# Side-chain swaps in an antibody Fv modelled against Flammeovirga arsenate reductase

The target is arsenate reductase from Flammeovirga, possibly a single domain of it: MTLSDENPMKTVFIYDSTSTSQVVLLAEVKTKTKVKTVVLNHSNLTVKLLNELVRKMQSGAACMLINENSPWYRCFSNDINEMSESVLIQTLTEYPSLLKTPIVVHEDEVLIDPTIEHIFDVYEDMYV

The starting design is an antibody Fv: VH: QVQLVQSGAEVKKPGESVKVSCKASGYTFTDYDIHWVRQAPGQGLEWMGWIPLILGITQYNEKFKGRVTITADKSTSTAYMELSSLRSEDTAVYYCARQSGGFDYWGQGTTVTVSS VL: DIQMTQSPSSLSASVGDRVTITCKASQNINSELAWYQQKPGKAPKLLISSATTLQSGVPSRFSGSGSGTDFTLTISSLQPEDFATYFCQQRYSPASTFGQGTKVEIK

The site includes an aromatic and hydrophobic surface formed by target Pro71, Trp72, Cys75, Phe76 and Tyr95. Target Met83, Val87 and Gln90 meet the heavy chain, Asp16, Thr18 and Asn41 to Ser43 meet the light chain, and Glu94 faces CDR-H3. Antibody residues are labelled heavy-chain or light-chain and numbered sequentially along each chain; unlabelled residues belong to the target.

Every structure, and every gain, loss or lack of change described here, is computed rather than measured.

## CDR-H3 and the light-chain loops

The first mutant is heavy-chain Ser100→Pro + light-chain Pro94→Ser. The original serine grazes His42 and Glu94, and the original proline packs against Pro71, Trp72 and Cys75. The pair is computed to be unfavorable. The complex cannot be modelled with confidence, and this mutant alone cannot divide the blame between the swaps.

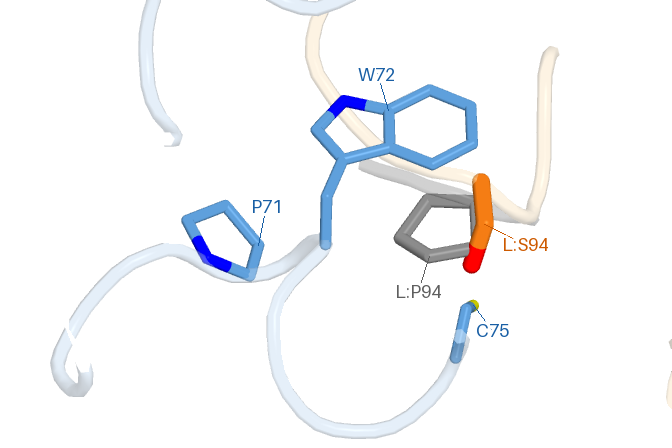
Light-chain Pro94→Ser beside Pro71, Trp72 and Cys75, with the old side chain gray, the new one orange and target residues blue. Throughout, dashed lines are the polar contacts of just the one model drawn; the description keeps to bonds found in a majority of the models.

Light-chain Asn30→Arg replaces a residue that hydrogen-bonds to Asp16 and Thr18. The swap is predicted to be strongly beneficial, and the mutant becomes the best design so far. Arginine packs against Asp16 and forms a salt bridge with it, although light-chain Ser50 loses a hydrogen bond to the His42 backbone. A longer side chain that can both lie against the aspartate and bond to it probably suits this spot.

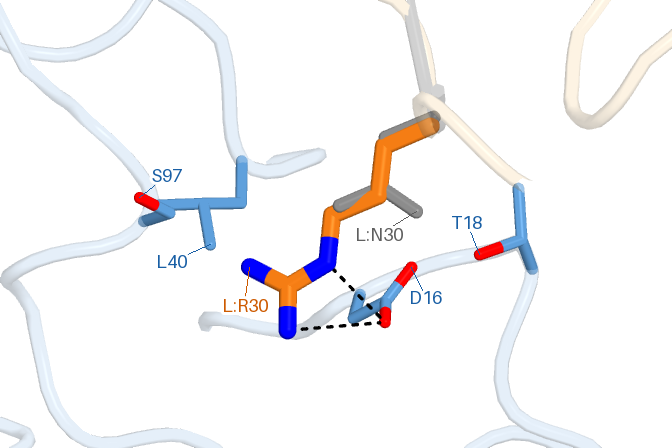
Light-chain Asn30→Arg with Asp16, Thr18, Leu40 and Ser97.

Light-chain Ser93→Ala removes the hydroxyl from a residue resting on Pro71. The predicted effect is neutral, and the swap is not kept. Alanine makes the same contact, which suggests that the hydroxyl adds little.

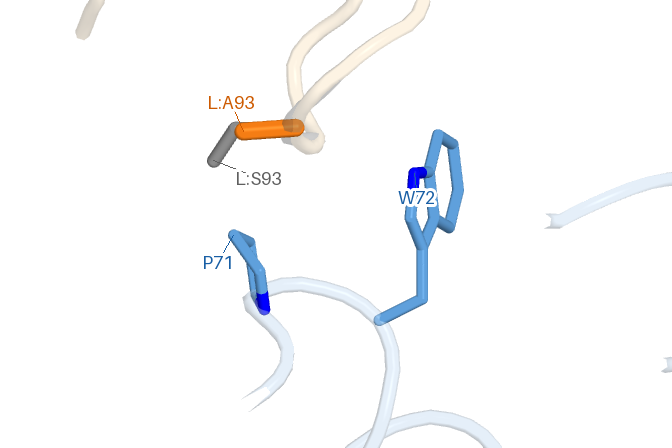
Light-chain Ser93→Ala with Pro71 and Trp72.

In light-chain Tyr92→Ile, the outgoing tyrosine packs against Pro71 and Ser97 while its backbone hydrogen-bonds to Trp72. This mutant is far inferior by the score. The backbone bond survives, but the side-chain packing disappears and the CDR-H2 contacts rearrange. Isoleucine, shorter and branched, probably cannot cover the surface that the flat ring spans.

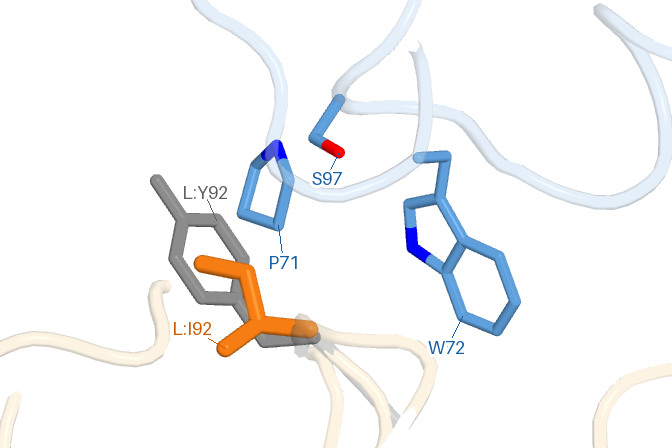
Light-chain Tyr92→Ile with Pro71, Trp72 and Ser97.

Light-chain Pro94→Tyr puts an aromatic ring where proline meets Pro71, Trp72 and Cys75. It is predicted to be very harmful. Tyrosine keeps Trp72 and Cys75 and adds packing and a hydrogen bond with Arg74, but it leaves Pro71, and heavy-chain Gly101 loses its bond to His42. Proline's compact fit and its restraint on the loop seem to matter more than the added contacts.

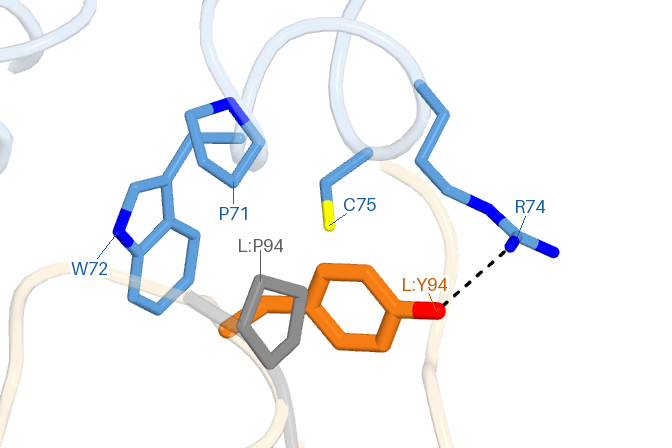
Light-chain Pro94→Tyr with Pro71, Trp72, Arg74 and Cys75.

Heavy-chain Ser100→Pro, now alone, replaces the serine that grazes His42 and Glu94. The swap is computed to be unfavorable. Proline touches them just as lightly, but neighboring heavy-chain Gly101 loses its backbone bond to Glu94, and heavy-chain Asp33 ends up near that like-charged residue. Proline may distort CDR-H3, and this swap could account for some of the first mutant's loss.

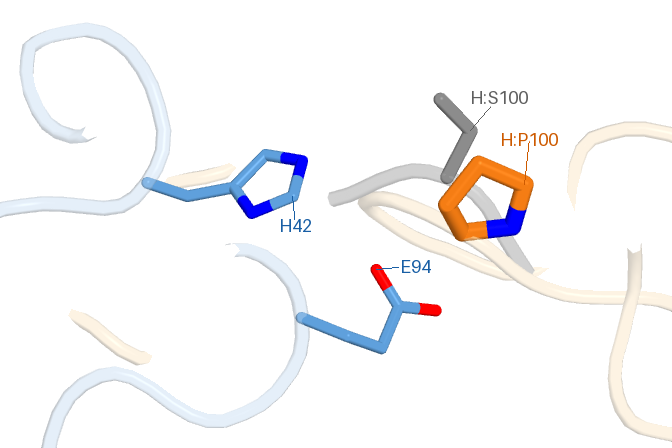
Heavy-chain Ser100→Pro with His42 and Glu94.

## CDR-H2 and the surface around Glu94

Heavy-chain Pro52→Gln changes a residue that has no persistent contact with the target. The mutant is superior by the score and takes over as the best design so far. Glutamine only brushes Phe76 and Val87, while heavy-chain Gln99 gains packing against Tyr95. These contacts explain little, and the benefit may come indirectly from relaxing the loop.

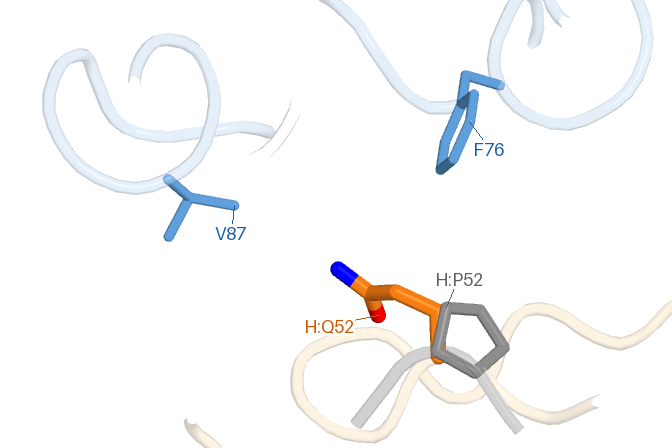
Heavy-chain Pro52→Gln with Phe76 and Val87.

Heavy-chain Ile57→Asn makes a polar residue of one that packs against Phe76 and Asp79. It is predicted to be harmless but brings no gain, so isoleucine stays. Asparagine sits only loosely against Cys75, Phe76 and Asp79. Heavy-chain Gln52 now packs on Phe76, which may compensate.

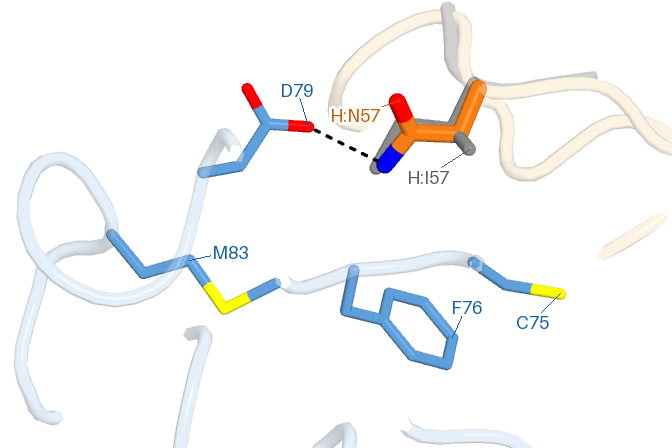
Heavy-chain Ile57→Asn with Cys75, Phe76, Asp79 and Met83.

The next mutant is heavy-chain Ile54→Leu + heavy-chain Gly101→Leu. The isoleucine lies against Val87, and the glycine backbone hydrogen-bonds to His42 and Glu94. Together the swaps are predicted to be strongly deleterious. Heavy-chain Leu54 retains Val87, whereas heavy-chain Leu101 packs on His42 without the backbone bonds. Heavy-chain Gln99 also loses its bonds to Glu94 and Tyr95. Crowding at the former glycine is the likelier cause, though neither swap is tested alone.

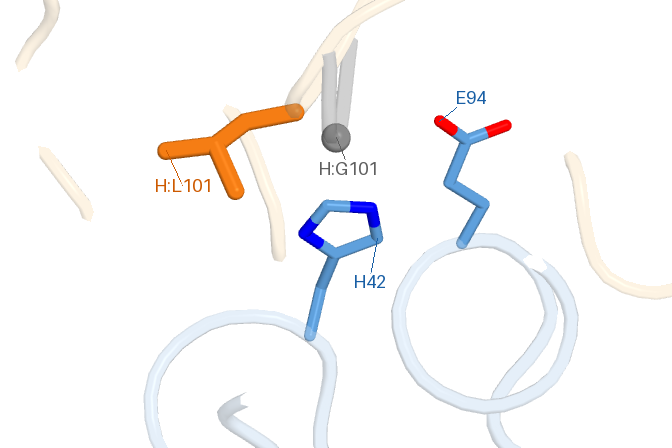
Heavy-chain Gly101→Leu with His42 and Glu94.

Light-chain Arg91→Tyr replaces a residue whose backbone hydrogen-bonds to Trp72. The score is essentially level, and arginine is retained. Tyrosine makes only slight contact with Trp72, and heavy-chain Gln99 loses its bond to Glu94, while heavy-chain Gln52 gains packing on Phe76. The positive charge appears dispensable in this background.

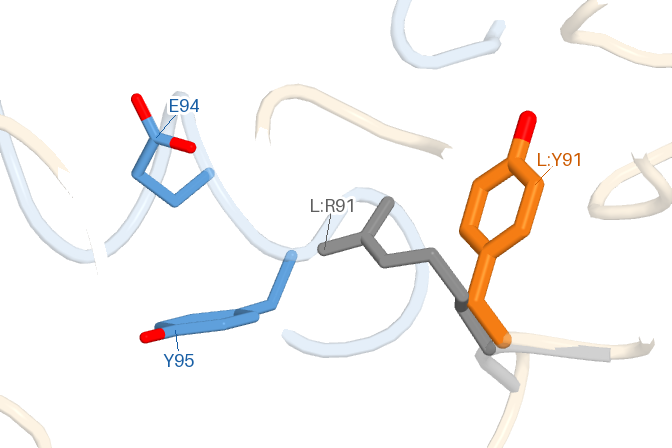
Light-chain Arg91→Tyr with Glu94 and Tyr95.

Heavy-chain Ile54→Met offers a more flexible side chain at the Val87 contact. The swap is predicted to be neutral and is not carried forward. Methionine packs on Val87 too, so this contact does not seem to need a particular shape.

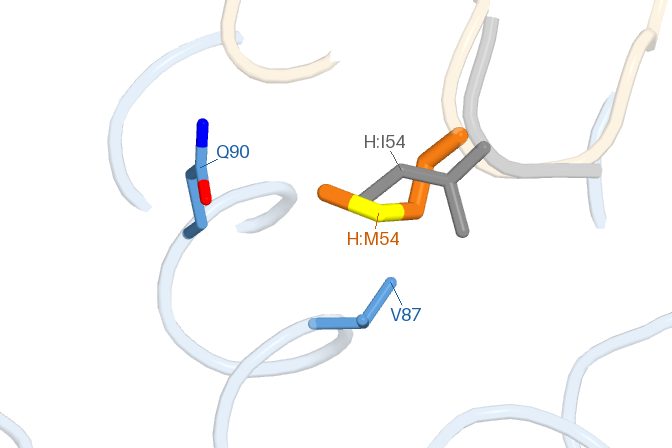
Heavy-chain Ile54→Met with Val87 and Gln90.

## The Trp72 surface and the Asp16 loop

Light-chain Ser50→Thr + light-chain Pro94→Met alters a serine packed against Asn41 and the proline on Pro71, Trp72 and Cys75. The combination is computed to be highly unfavorable. Threonine keeps Asn41. Methionine, like tyrosine before it, reaches Arg74 and leaves Pro71, and heavy-chain Trp50 stops packing on Tyr95. The resemblance points to the loss of proline, but a cost from threonine cannot be excluded.

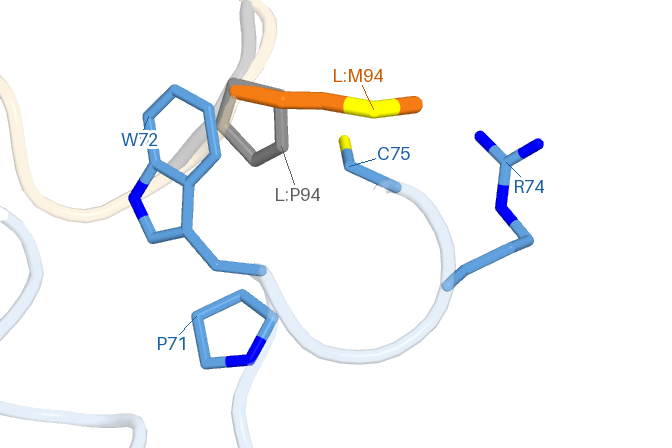
Light-chain Pro94→Met with Pro71, Trp72, Arg74 and Cys75.

Heavy-chain Asp33→Trp puts a large aromatic group in place of a hydrogen-bond partner of Tyr95. By the score, the mutant is markedly inferior. The new ring packs against Trp72, Phe76 and Tyr95, and light-chain Arg91 gains a salt bridge with Glu94. However, the aspartate's bond is gone, heavy-chain Trp50 loses its packing and hydrogen bond with Tyr95, and light-chain Arg91 loses its bond to Trp72. The added tryptophan probably competes for a surface that is already well covered.

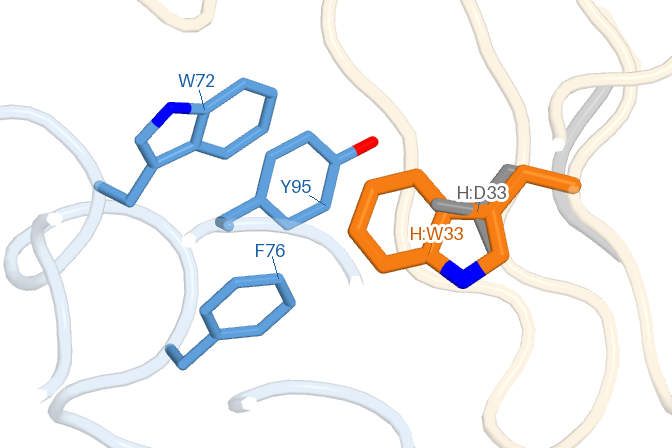
Heavy-chain Asp33→Trp with Trp72, Phe76 and Tyr95.

Light-chain Arg30→Gln + light-chain Ser93→Ala changes the arginine salt-bridged to Asp16 and the serine resting on Pro71. The pair is predicted to be helpful, and both swaps enter the best design so far. Glutamine packs against Asp16 and hydrogen-bonds to it, while alanine keeps Pro71. Light-chain Glu32 and light-chain Ser50 gain bonds to the backbones of His42 and Ser43, respectively, and heavy-chain Gln99 packs on Glu94.

Because the alanine swap alone is neutral in an earlier background, glutamine is the likelier contributor, although a joint effect is possible. Arginine and glutamine both pack on Asp16 where asparagine does not, so reach may matter more than charge.

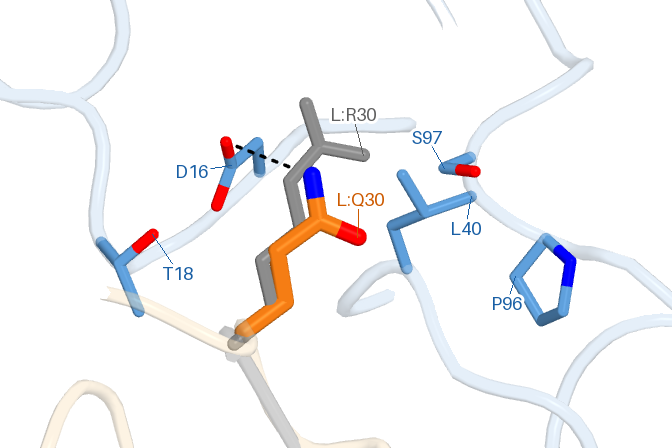
Light-chain Arg30→Gln with Asp16, Thr18, Leu40, Pro96 and Ser97.

## The contacts at Val87, Pro71 and Gln90

Heavy-chain Ile54→Ala trims the side chain lying against Val87 to a methyl group. No real change is computed, and isoleucine remains. Even alanine reaches Val87, which, together with the methionine result, suggests that size matters little here.

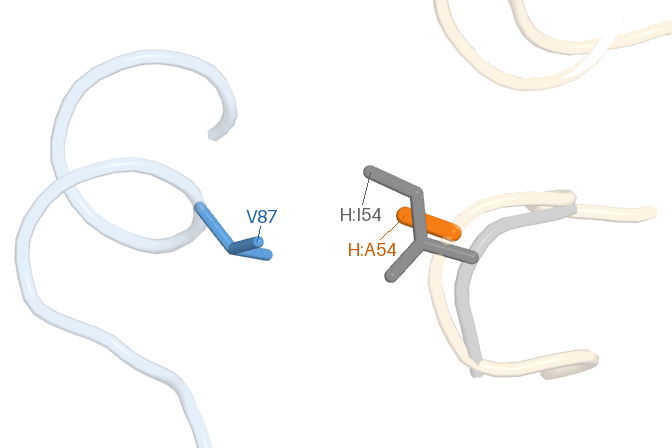
Heavy-chain Ile54→Ala with Val87.

Light-chain Pro94→Gln introduces a flexible polar residue where proline now packs on Pro71 and Trp72. The swap is predicted to be severely deleterious. Glutamine contacts Trp72 and Cys75, but both it and light-chain Ala93 lose Pro71. Heavy-chain Trp50 also comes off Tyr95, and light-chain Glu32 loses its bond to His42. Proline probably holds CDR-L3 in a shape on which the surrounding contacts depend.

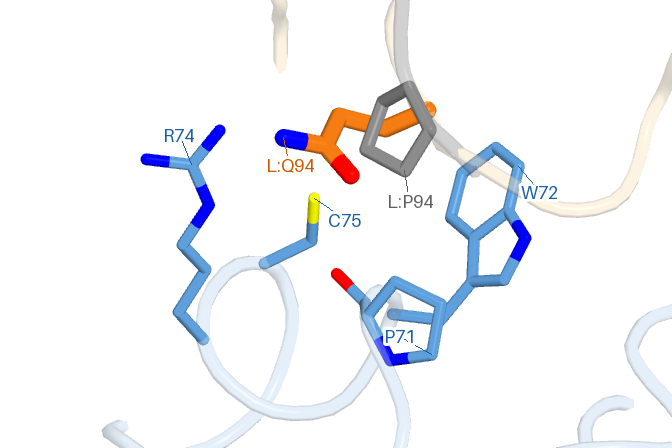
Light-chain Pro94→Gln with Pro71, Trp72, Arg74 and Cys75.

Heavy-chain Asp31→Glu lengthens an acidic residue that is only in slight contact with Gln90. Its predicted effect is neutral, and it is not adopted. The glutamate hydrogen-bonds to Gln90 through its backbone, so the longer side chain seems to add nothing.

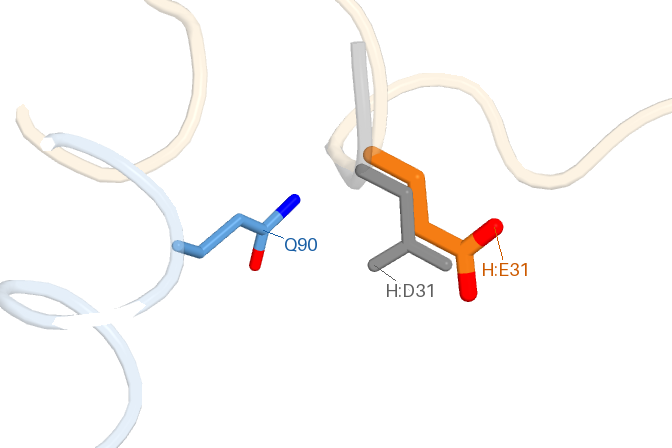
Heavy-chain Asp31→Glu with Gln90.

## What the predictions favor at this site

The best design overall carries heavy-chain Pro52→Gln + light-chain Asn30→Gln + light-chain Ser93→Ala. It is far superior to the start by the score, and its interface is modelled with confidence.

Its sequence is: VH: QVQLVQSGAEVKKPGESVKVSCKASGYTFTDYDIHWVRQAPGQGLEWMGWIQLILGITQYNEKFKGRVTITADKSTSTAYMELSSLRSEDTAVYYCARQSGGFDYWGQGTTVTVSS VL: DIQMTQSPSSLSASVGDRVTITCKASQNIQSELAWYQQKPGKAPKLLISSATTLQSGVPSRFSGSGSGTDFTLTISSLQPEDFATYFCQQRYAPASTFGQGTKVEIK

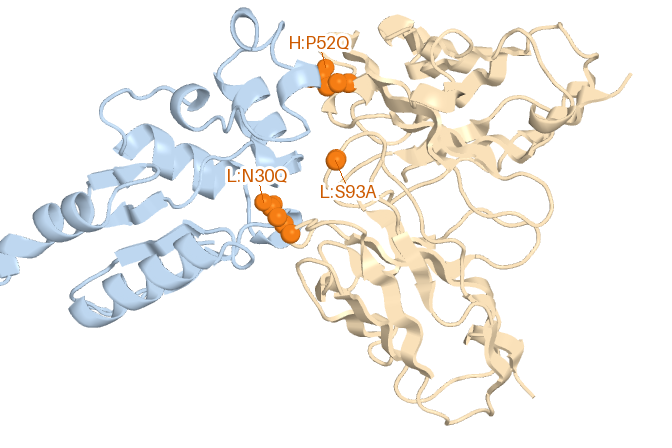
The whole final complex, with the target pale blue, the binder pale orange and side chains that differ from the start as orange spheres.

At Pro71 and Trp72, the predictions favor the flat ring of light-chain Tyr92 and the rigid light-chain Pro94, with a small residue between them. Every mutant lacking that proline fares worse, whether its replacement is small, polar, hydrophobic or aromatic. At Asp16, they favor a long polar side chain at light-chain position 30 that both packs and bonds, and it need not be charged.

Around His42, Glu94 and Tyr95, the modelled interface relies on hydrogen bonds from heavy-chain Asp33, heavy-chain Gln99 and the backbone of heavy-chain Gly101, with heavy-chain Trp50 covering the aromatic surface. Glutamine is preferred to proline at heavy-chain position 52, for reasons the contacts leave unclear. Heavy-chain positions 31, 54 and 57 and light-chain position 91 tolerate the single swaps tried without gaining from them.

The predictions argue against proline at heavy-chain position 100, tryptophan at heavy-chain position 33 and probably bulk at heavy-chain position 101. Larger side chains that add contacts here tend to be unfavorable when they displace the packing and hydrogen bonds already in place.